The target is the peptidase A2 domain-containing protein from Katanobacteria.

Target sequence: MCAVVIDYRLDRFVDKLGREALVYVPIIDLVLHANHKYSPGLACYLDTGAHYNVFPEEVALASFGMSQKSISKGLELPILGVGGCSATAYGFDVEIIHPYFKFMSKIYFLKNQPFPLLGRVGFMDHFDKITLNEKDKKLELVI

Starting minibinder: MVEIDEEKLKKIDPNAKVTESDSGDIIVWFSKDGTDPYLNVIIYDKDGNYETFGVPENIAKEITQ

Co-folded model of the target and the binder:
Amino acid sequence: MCAVVIDYRLDRFVDKLGREALVYVPIIDLVLHANHKYSPGLACYLDTGAHYNVFPEEVALASFGMSQKSISKGLELPILGVGGCSATAYGFDVEIIHPYFKFMSKIYFLKNQPFPLLGRVGFMDHFDKITLNEKDKKLELVI
Amino acid sequence: MVEIDEEKLKKIDPNAKVTESDSGDIIVWFSKDGTDPYLNVIIYDKDGNYETFGVPENIAKEITQ
């Protein structure tokens, strides 16, 4: 049995009234490897409501030496926005690396995506069990 | 091939981790207090070249054998 325990990280956000709030959230630090290049450590949000891994386009531009043209050659994933507007994310095979696990997966890069999101397909489905312990503010990943 | 001096590494950060990518590159992960975040890394290729993220460059030389 291999289990990784990650303490929730205290995250600061501003609510609709401009008031600062603090909340503990499950953030996982990852290094990505693609195109013979490595990202820095990236604080990635575990998002049970996301179907796929969707990351800011800036990660591909800054970390993998890609251009917007080369990003657009990735696997297309249409994103339907509010009001019927759509955007396209572009998927690439990426090695996801953590101190306790690593695997190949698909990461979709999307223009104007604000945060790296780890989704159900391509991240969560690599684990036998995922536990969000809200009382203890701990994420447990069973491999 | 790069070899990490574990004694020197643990003197700098007793909770540091060393991992290997599928390409055989070595990733050294640093923490502030033994918990997340592990955002500061050094990456060594098979030829001994390295890149640092959030870690002073002298550390990359100091922790190799």

Every structure and binding effect described here is computed, not measured.

## Round 1

Tryptophan in place of the binder's Tyr38, with threonine in place of Leu39, is expected to leave binding about unchanged. Loop position 38 keeps its backbone hydrogen bond to target Asp29, and the larger ring reaches Pro99. Leu39 lies against target Asp29, Gly41, Leu42 and Ala43, whereas threonine only grazes the first two. Gain and loss may cancel. The starting design remains the template.

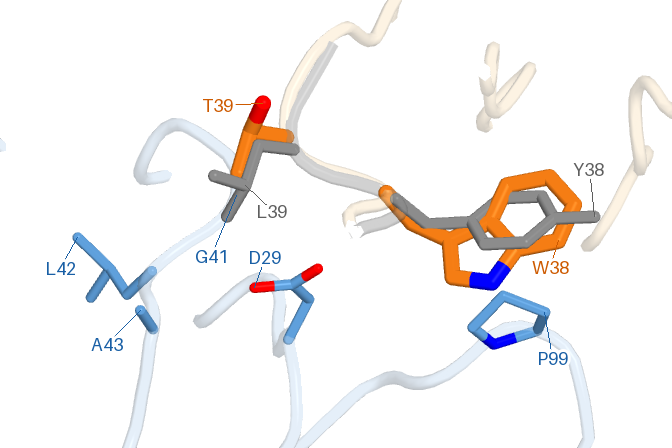
Binder Trp38 and Thr39 near target Asp29, Gly41 and Pro99, with old side chains gray, new ones orange and target residues blue. Dashes in these pictures mark polar contacts in a single prediction; the text goes by what most predictions agree on, which may be fewer bonds.

## Round 2

Carrying alanine for Glu20, glutamate for Ser23 and isoleucine for Phe53, the binder is probably weaker than the template. Position 20 still bonds to target Lys102 through its backbone, and Glu23 gains hydrogen bonds to target His33 and His36. But on the fourth strand, isoleucine holds only target Pro40 where phenylalanine also covered Ser39, and binder Val41 leaves target Val31. The lost packing may outweigh the new bonds.

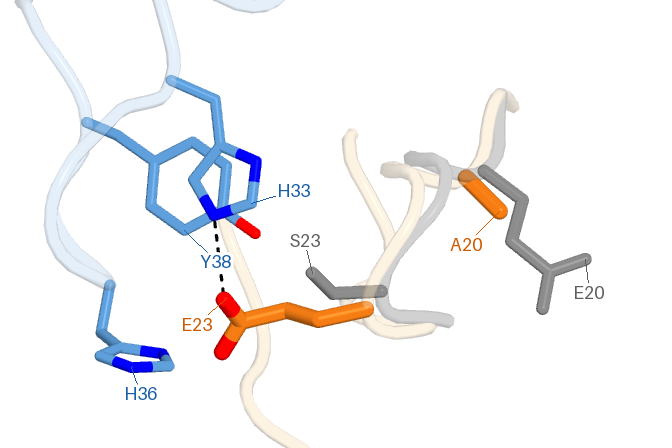
Binder Glu23 and Ala20, with target His33, His36 and Tyr38.

## Round 3

The binder bearing aspartate for Ser21 and phenylalanine for Trp29 is predicted to engage the target less tightly. Asp21 still bonds to target Tyr38 and adds His33, but brings a negative charge near Glu95. On the second strand, Phe29 keeps target Val31, Ile97, His98 and Pro99, losing Leu30. The first strand also loses its backbone bond to target Lys102, perhaps through charge repulsion.

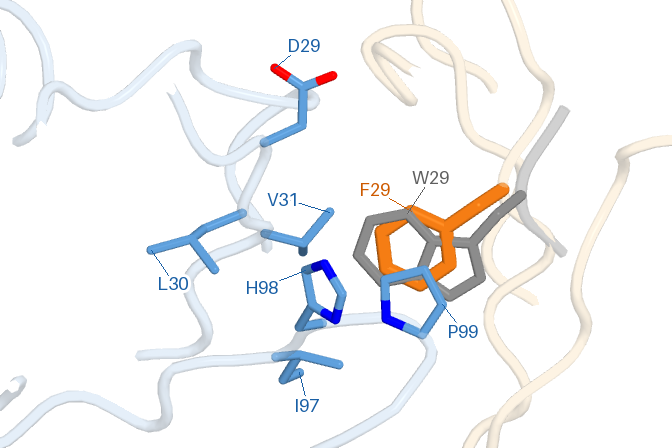
Phenylalanine replacing Trp29, among target Leu30, Val31, Ile97, His98 and Pro99.

## Round 4

Once phenylalanine replaces Leu39 and threonine replaces Ile43, the modelled binding is far looser. Phe39 gains a backbone bond with target Gly41 but loses Leu42 and Ala43, suggesting that a rigid ring fits less well than leucine. On the third strand, Thr43 still meets target Tyr38, though with less nonpolar surface.

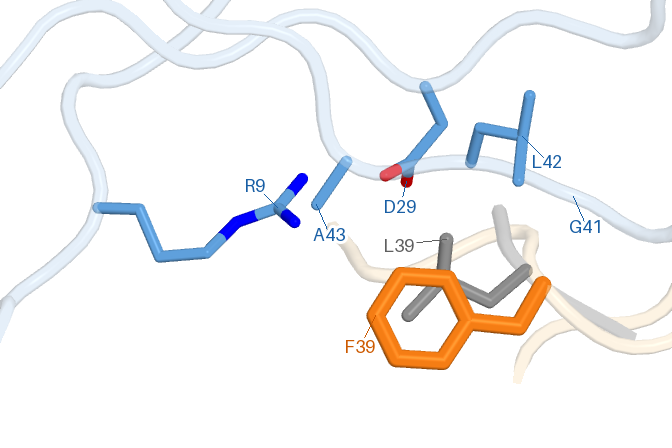
Phenylalanine replacing Leu39, beside target Asp29, Gly41, Leu42 and Ala43.

## Round 5

The mutations are methionine for Lys17 and histidine for Trp29, and no net effect on binding is predicted. Met17 trades lysine's hydrogen bond to target Tyr100 for packing against it. His29 retains only Pro99 from tryptophan's broad patch on the target. The contacts do not explain why this costs so little, and the template is retained.

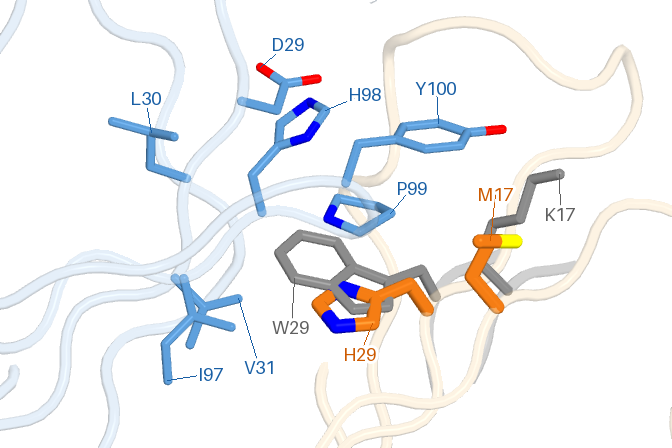
Binder His29 and Met17, with target Val31, Ile97, Pro99 and Tyr100.

## Round 6

Within the binder, valine for Asp22 and alanine for Ile43 greatly decrease the computed affinity. In its loop, Val22 keeps the backbone bond to target Glu95 but forfeits the salt bridge to Lys102, placing a greasy group between charges. Ala43 still touches target Tyr38, with much less bulk. Either could be responsible.

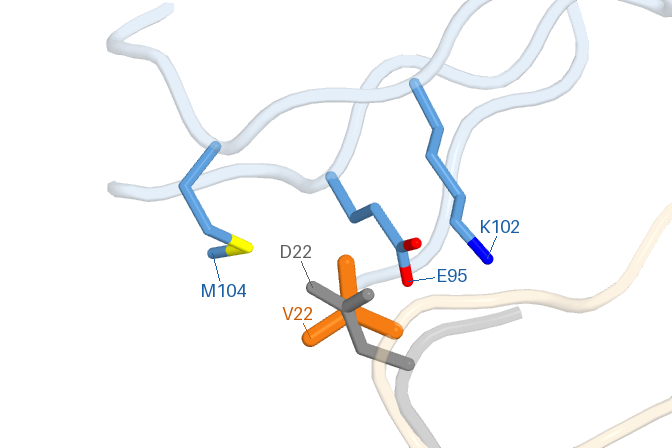
Valine replacing Asp22, near target Glu95 and Lys102.

## Round 7

Glutamine for Ile27, glutamate for Asp36 and arginine for Pro37 are expected to weaken the complex. Gln27 sets a polar group against target Ile97, previously met by a hydrophobic one, while Glu36 hardly reaches the target. Arg37 lies against target Arg9 as proline did, but the matching charges plausibly repel.

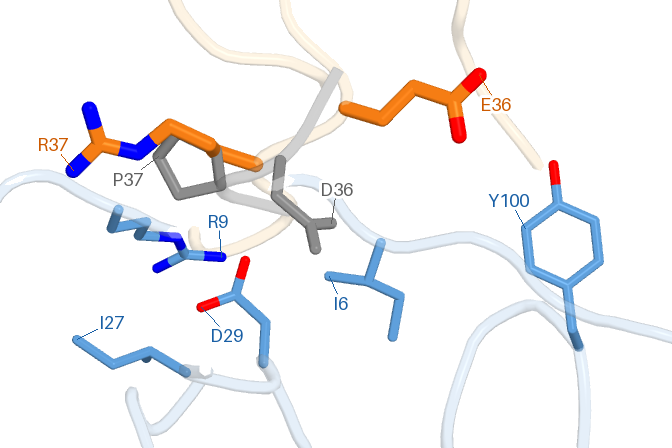
Binder Arg37 and Glu36, with target Ile6, Arg9 and Tyr100.

## Round 8

Carrying lysine for Glu20, phenylalanine for Leu39 and glutamine for Phe53, the binder is probably far weaker. The backbone bond from position 20 to target Lys102 survives. Phe39, however, keeps only target Asp29, and Gln53 only Pro40. Several other binder residues lose contact, suggesting that the sheet sits less snugly.

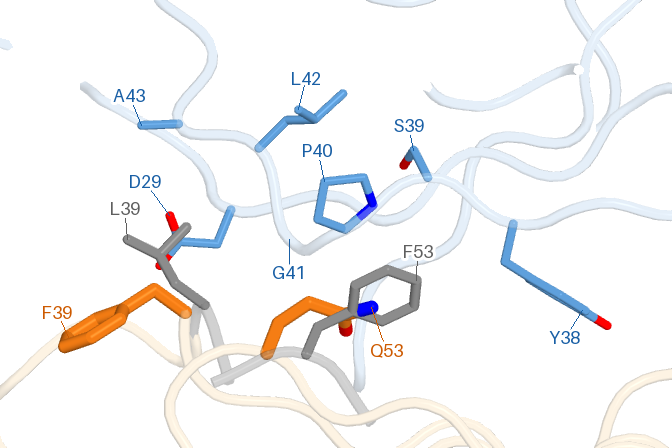
Binder Phe39 and Gln53, with target Asp29 and the stretch from Tyr38 to Ala43.

## Round 9

With glutamate for both Lys17 and Asp36, and isoleucine for Val41, the binder is predicted to hold less tightly. Glu17 preserves the contacts with target Pro99 and Tyr100, and Glu36 merely brushes Ile6 and Arg9. On the third strand, Ile41 meets target Pro40 instead of Val31, while binder Phe53 loses target Ser39. The extra methyl group may crowd this area.

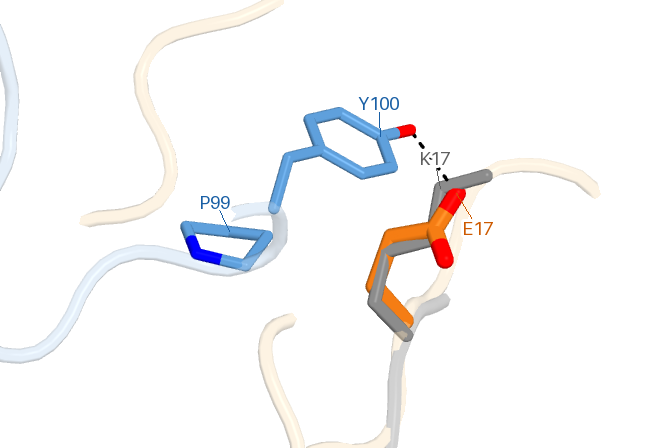
Glutamate replacing Lys17, beside target Pro99 and Tyr100.

## Round 10

Once alanine replaces Asp22 and isoleucine replaces Val41, the modelled binding is looser. Ala22 keeps just the backbone bond to target Glu95, without the Lys102 salt bridge. Ile41 again swaps target Val31 for Pro40, which casts suspicion on it without isolating it.

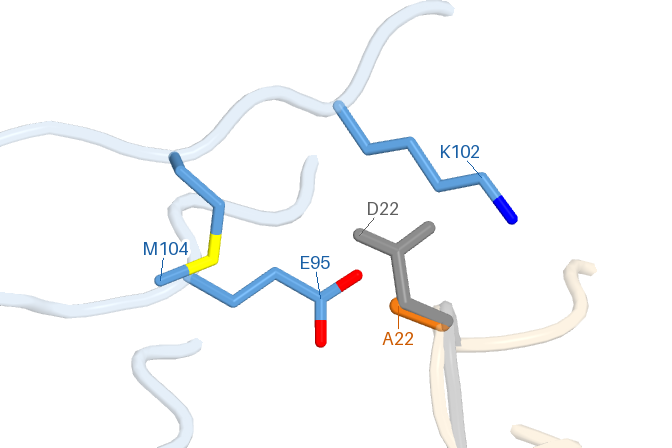
Alanine replacing Asp22, near target Glu95 and Lys102.

## Round 11

The binder receives threonine for Ser21, lysine for Asp22 and serine for Thr35, with no net effect predicted. Thr21 preserves the hydrogen bond to target Tyr38, and Ser35 only skims Asp7. Lys22 makes no lasting contact, so the salt bridge appears dispensable, although new packing of binder Ile27 against target Val31 and Tyr38 may compensate. The template stands.

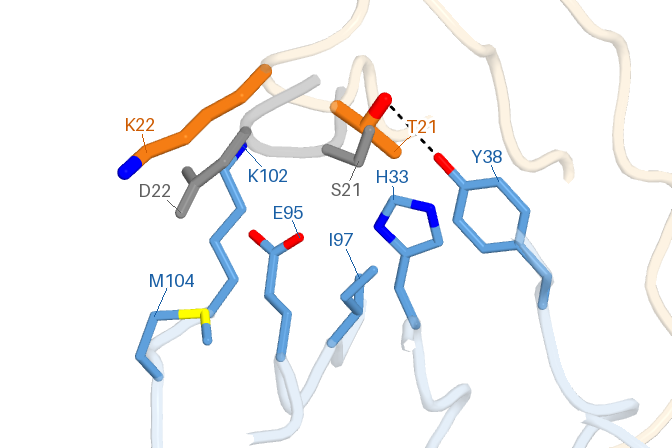
Binder Thr21 and Lys22, with target Tyr38, Glu95 and Lys102.

## Round 12

Glutamate for Asp25 and leucine for Phe53 sharply decrease the computed affinity, and the binder finds no reliable placement. In the template, Asp25 on the second strand hydrogen bonds to target Tyr38, while Phe53 covers the adjoining Ser39 and Pro40. A longer acid and a missing ring could each disturb that grip.

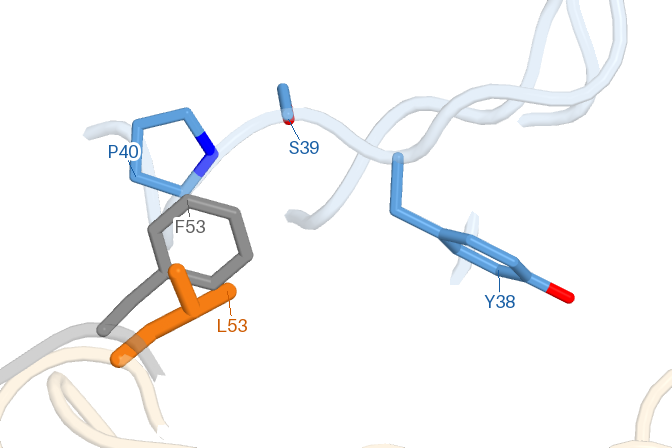
Leucine replacing Phe53, with target Tyr38, Ser39 and Pro40.

## Round 13

Glutamate for Asp25, methionine for Ile27 and glutamate for Trp29 are expected to weaken the complex severely. Again there is no trustworthy structure to inspect. Glu29 would put a charge against the largely nonpolar patch around target Val31 and Ile97, but Glu25, shared with the previous round, is also suspect.

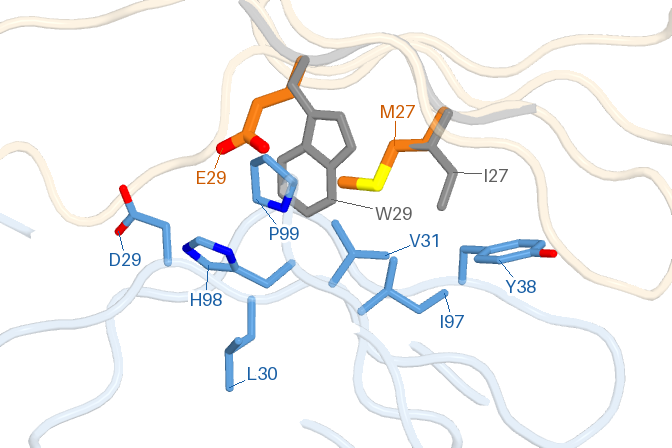
Binder Glu29 and Met27, laid onto the template's pose, near target Val31, Tyr38, Ile97 and Pro99.

## Round 14

Carrying leucine for Lys10, phenylalanine for Trp29 and phenylalanine for Tyr50, the binder is probably stronger, and it becomes the template. Phe29 again holds all of tryptophan's partners except target Leu30. Position 10, in the helix, and position 50, on the fourth strand, make no steady target contact before or after. They might help the fold, but the contacts do not explain the gain. Phenylalanine's tolerability here points toward Asp21 as the trouble in round 3.

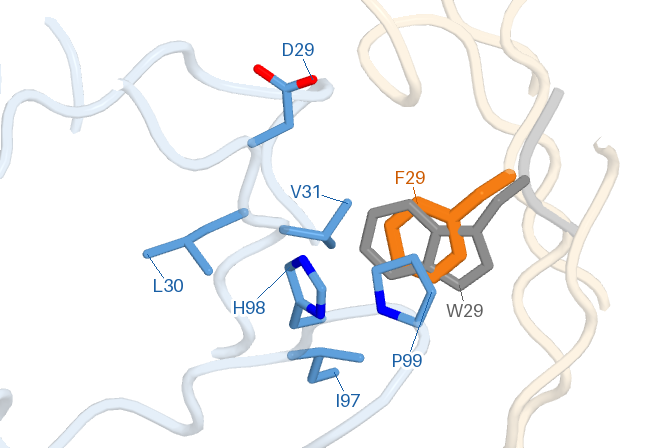
Phenylalanine replacing Trp29, against target Val31, Ile97, His98 and Pro99.

## Round 15

The binder bearing aspartate for Glu20 and proline for Phe29 is predicted to engage far less tightly than the new template, with no dependable docked position. Proline removes the ring that covered target Val31 and Ile97 and, lacking a backbone NH, probably disrupts the strand. Aspartate, also a poor strand former, might unsettle the backbone bond to target Lys102.

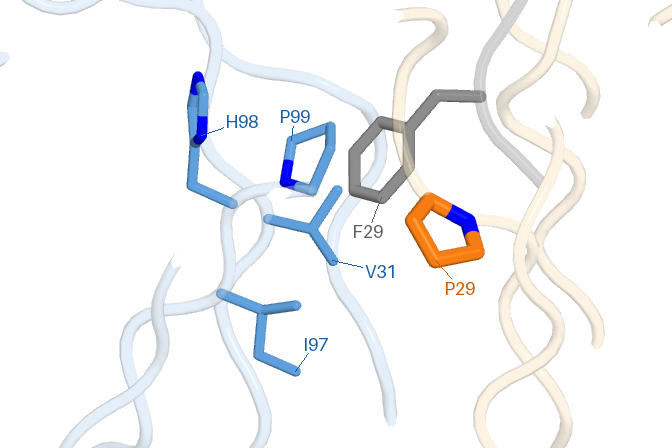
Proline replacing Phe29, with target Val31, Ile97, His98 and Pro99.

## Round 16

Once tyrosine replaces Ser21 and leucine replaces Ile43, the modelled binding is far looser and the placement uncertain. Both original residues touch target Tyr38. Tyrosine may be too large for a site that accepted serine and threonine, and leucine changes the shape offered to the target's ring.

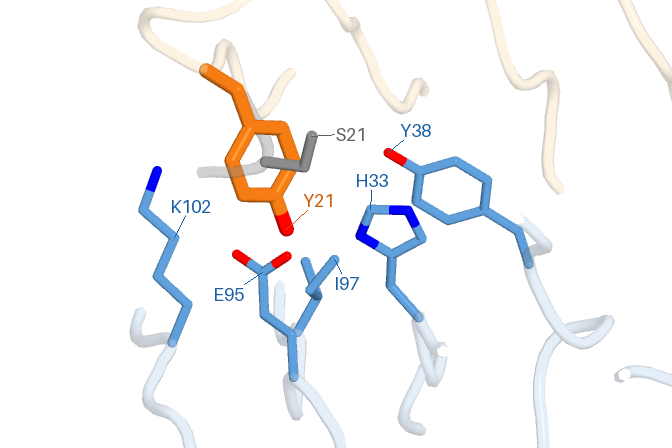
Tyrosine replacing Ser21, laid onto the template's pose, near target His33, Tyr38 and Glu95.

## Round 17

The mutations are serine for Asp22 and isoleucine for Pro37, and a large enhancement of binding is predicted. In this template, Asp22 sits close to the like-charged target Glu95 and no longer bridges to Lys102. Serine removes that repulsion, keeps the backbone bond and adds another hydrogen bond to Glu95. Ile37 rests against target Arg9, which proline only grazed, and binder Asp36 now reaches target Ile6. Both mutations plausibly contribute, and both enter the template.

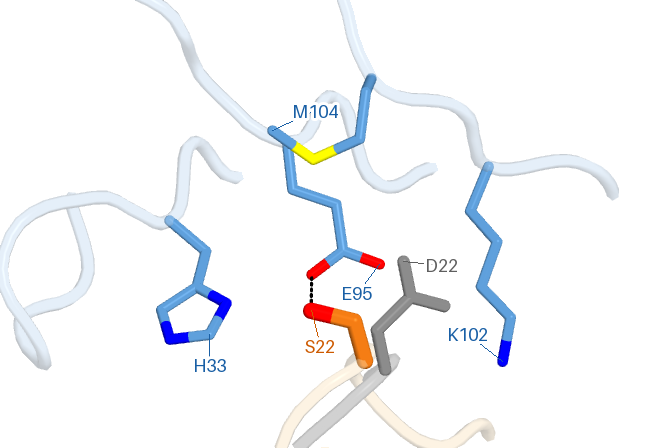
Serine replacing Asp22, near target His33, Glu95 and Lys102.

## Round 18

Asparagine for Lys17, methionine for Phe29 and valine for Ile37 decrease the computed affinity. Asn17 bonds to the backbone of target Pro99 but loses Tyr100, Met29 loses target Ile97, and Val37 keeps Arg9. Binder Leu39 also slips off target Leu42 and Ala43. New hydrogen bonds to target Lys102 and His33 apparently do not repay the lost packing.

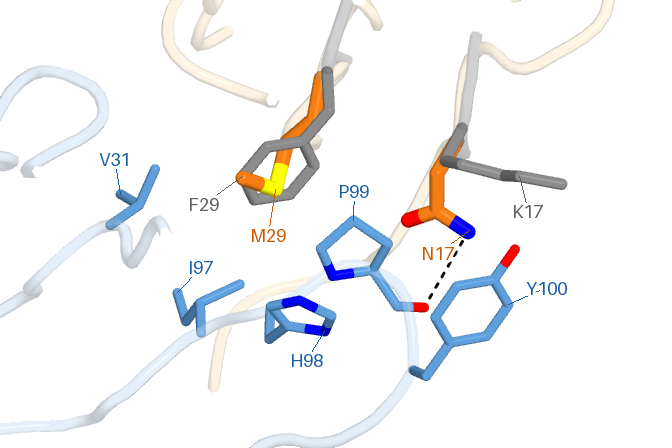
Binder Met29 and Asn17, with target Val31, Ile97, Pro99 and Tyr100.

## What the target wants

The best design is that of round 17, carrying Leu10, Ser22, Phe29, Ile37 and Phe50. It is predicted to bind far better than the start, with a confidently modelled interface.

Final sequence: MVEIDEEKLLKIDPNAKVTESSSGDIIVFFSKDGTDIYLNVIIYDKDGNFETFGVPENIAKEITQ

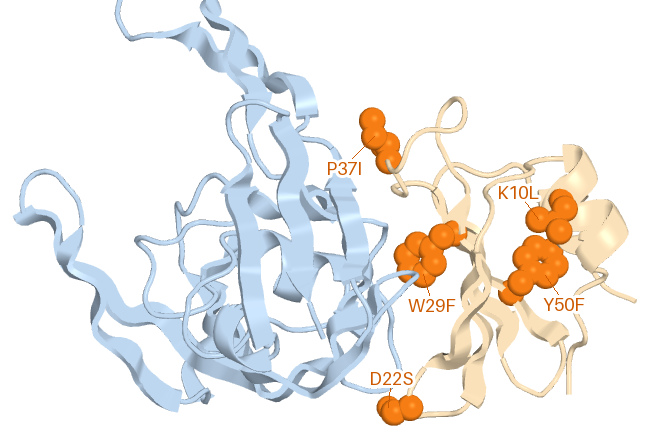
The final complex, with the target pale blue, the binder pale orange and side chains that differ from the start as orange spheres.

Since mutations always came in groups, individual preferences are inferences. The predictions favor an aromatic residue at binder position 29, over target Val31 and Ile97 to Pro99. They favor keeping binder Leu39 against target Gly41 to Ala43, Val41 against Val31, and Phe53 against Ser39 and Pro40. Target Tyr38 is best served by a small hydroxyl residue at binder position 21, aspartate at 25 and isoleucine at 43.

At the edges, the predictions favor binder Ser22 beside target Glu95, Ile37 against Arg9, and a long side chain at 17 reaching Tyr100, with backbone bonds from positions 20 and 38 to target Lys102 and Asp29. They argue against like charges near target Glu95 or Arg9, proline or glutamate at binder position 29, a longer acid at 25, and extra bulk at 21, 39 or 41.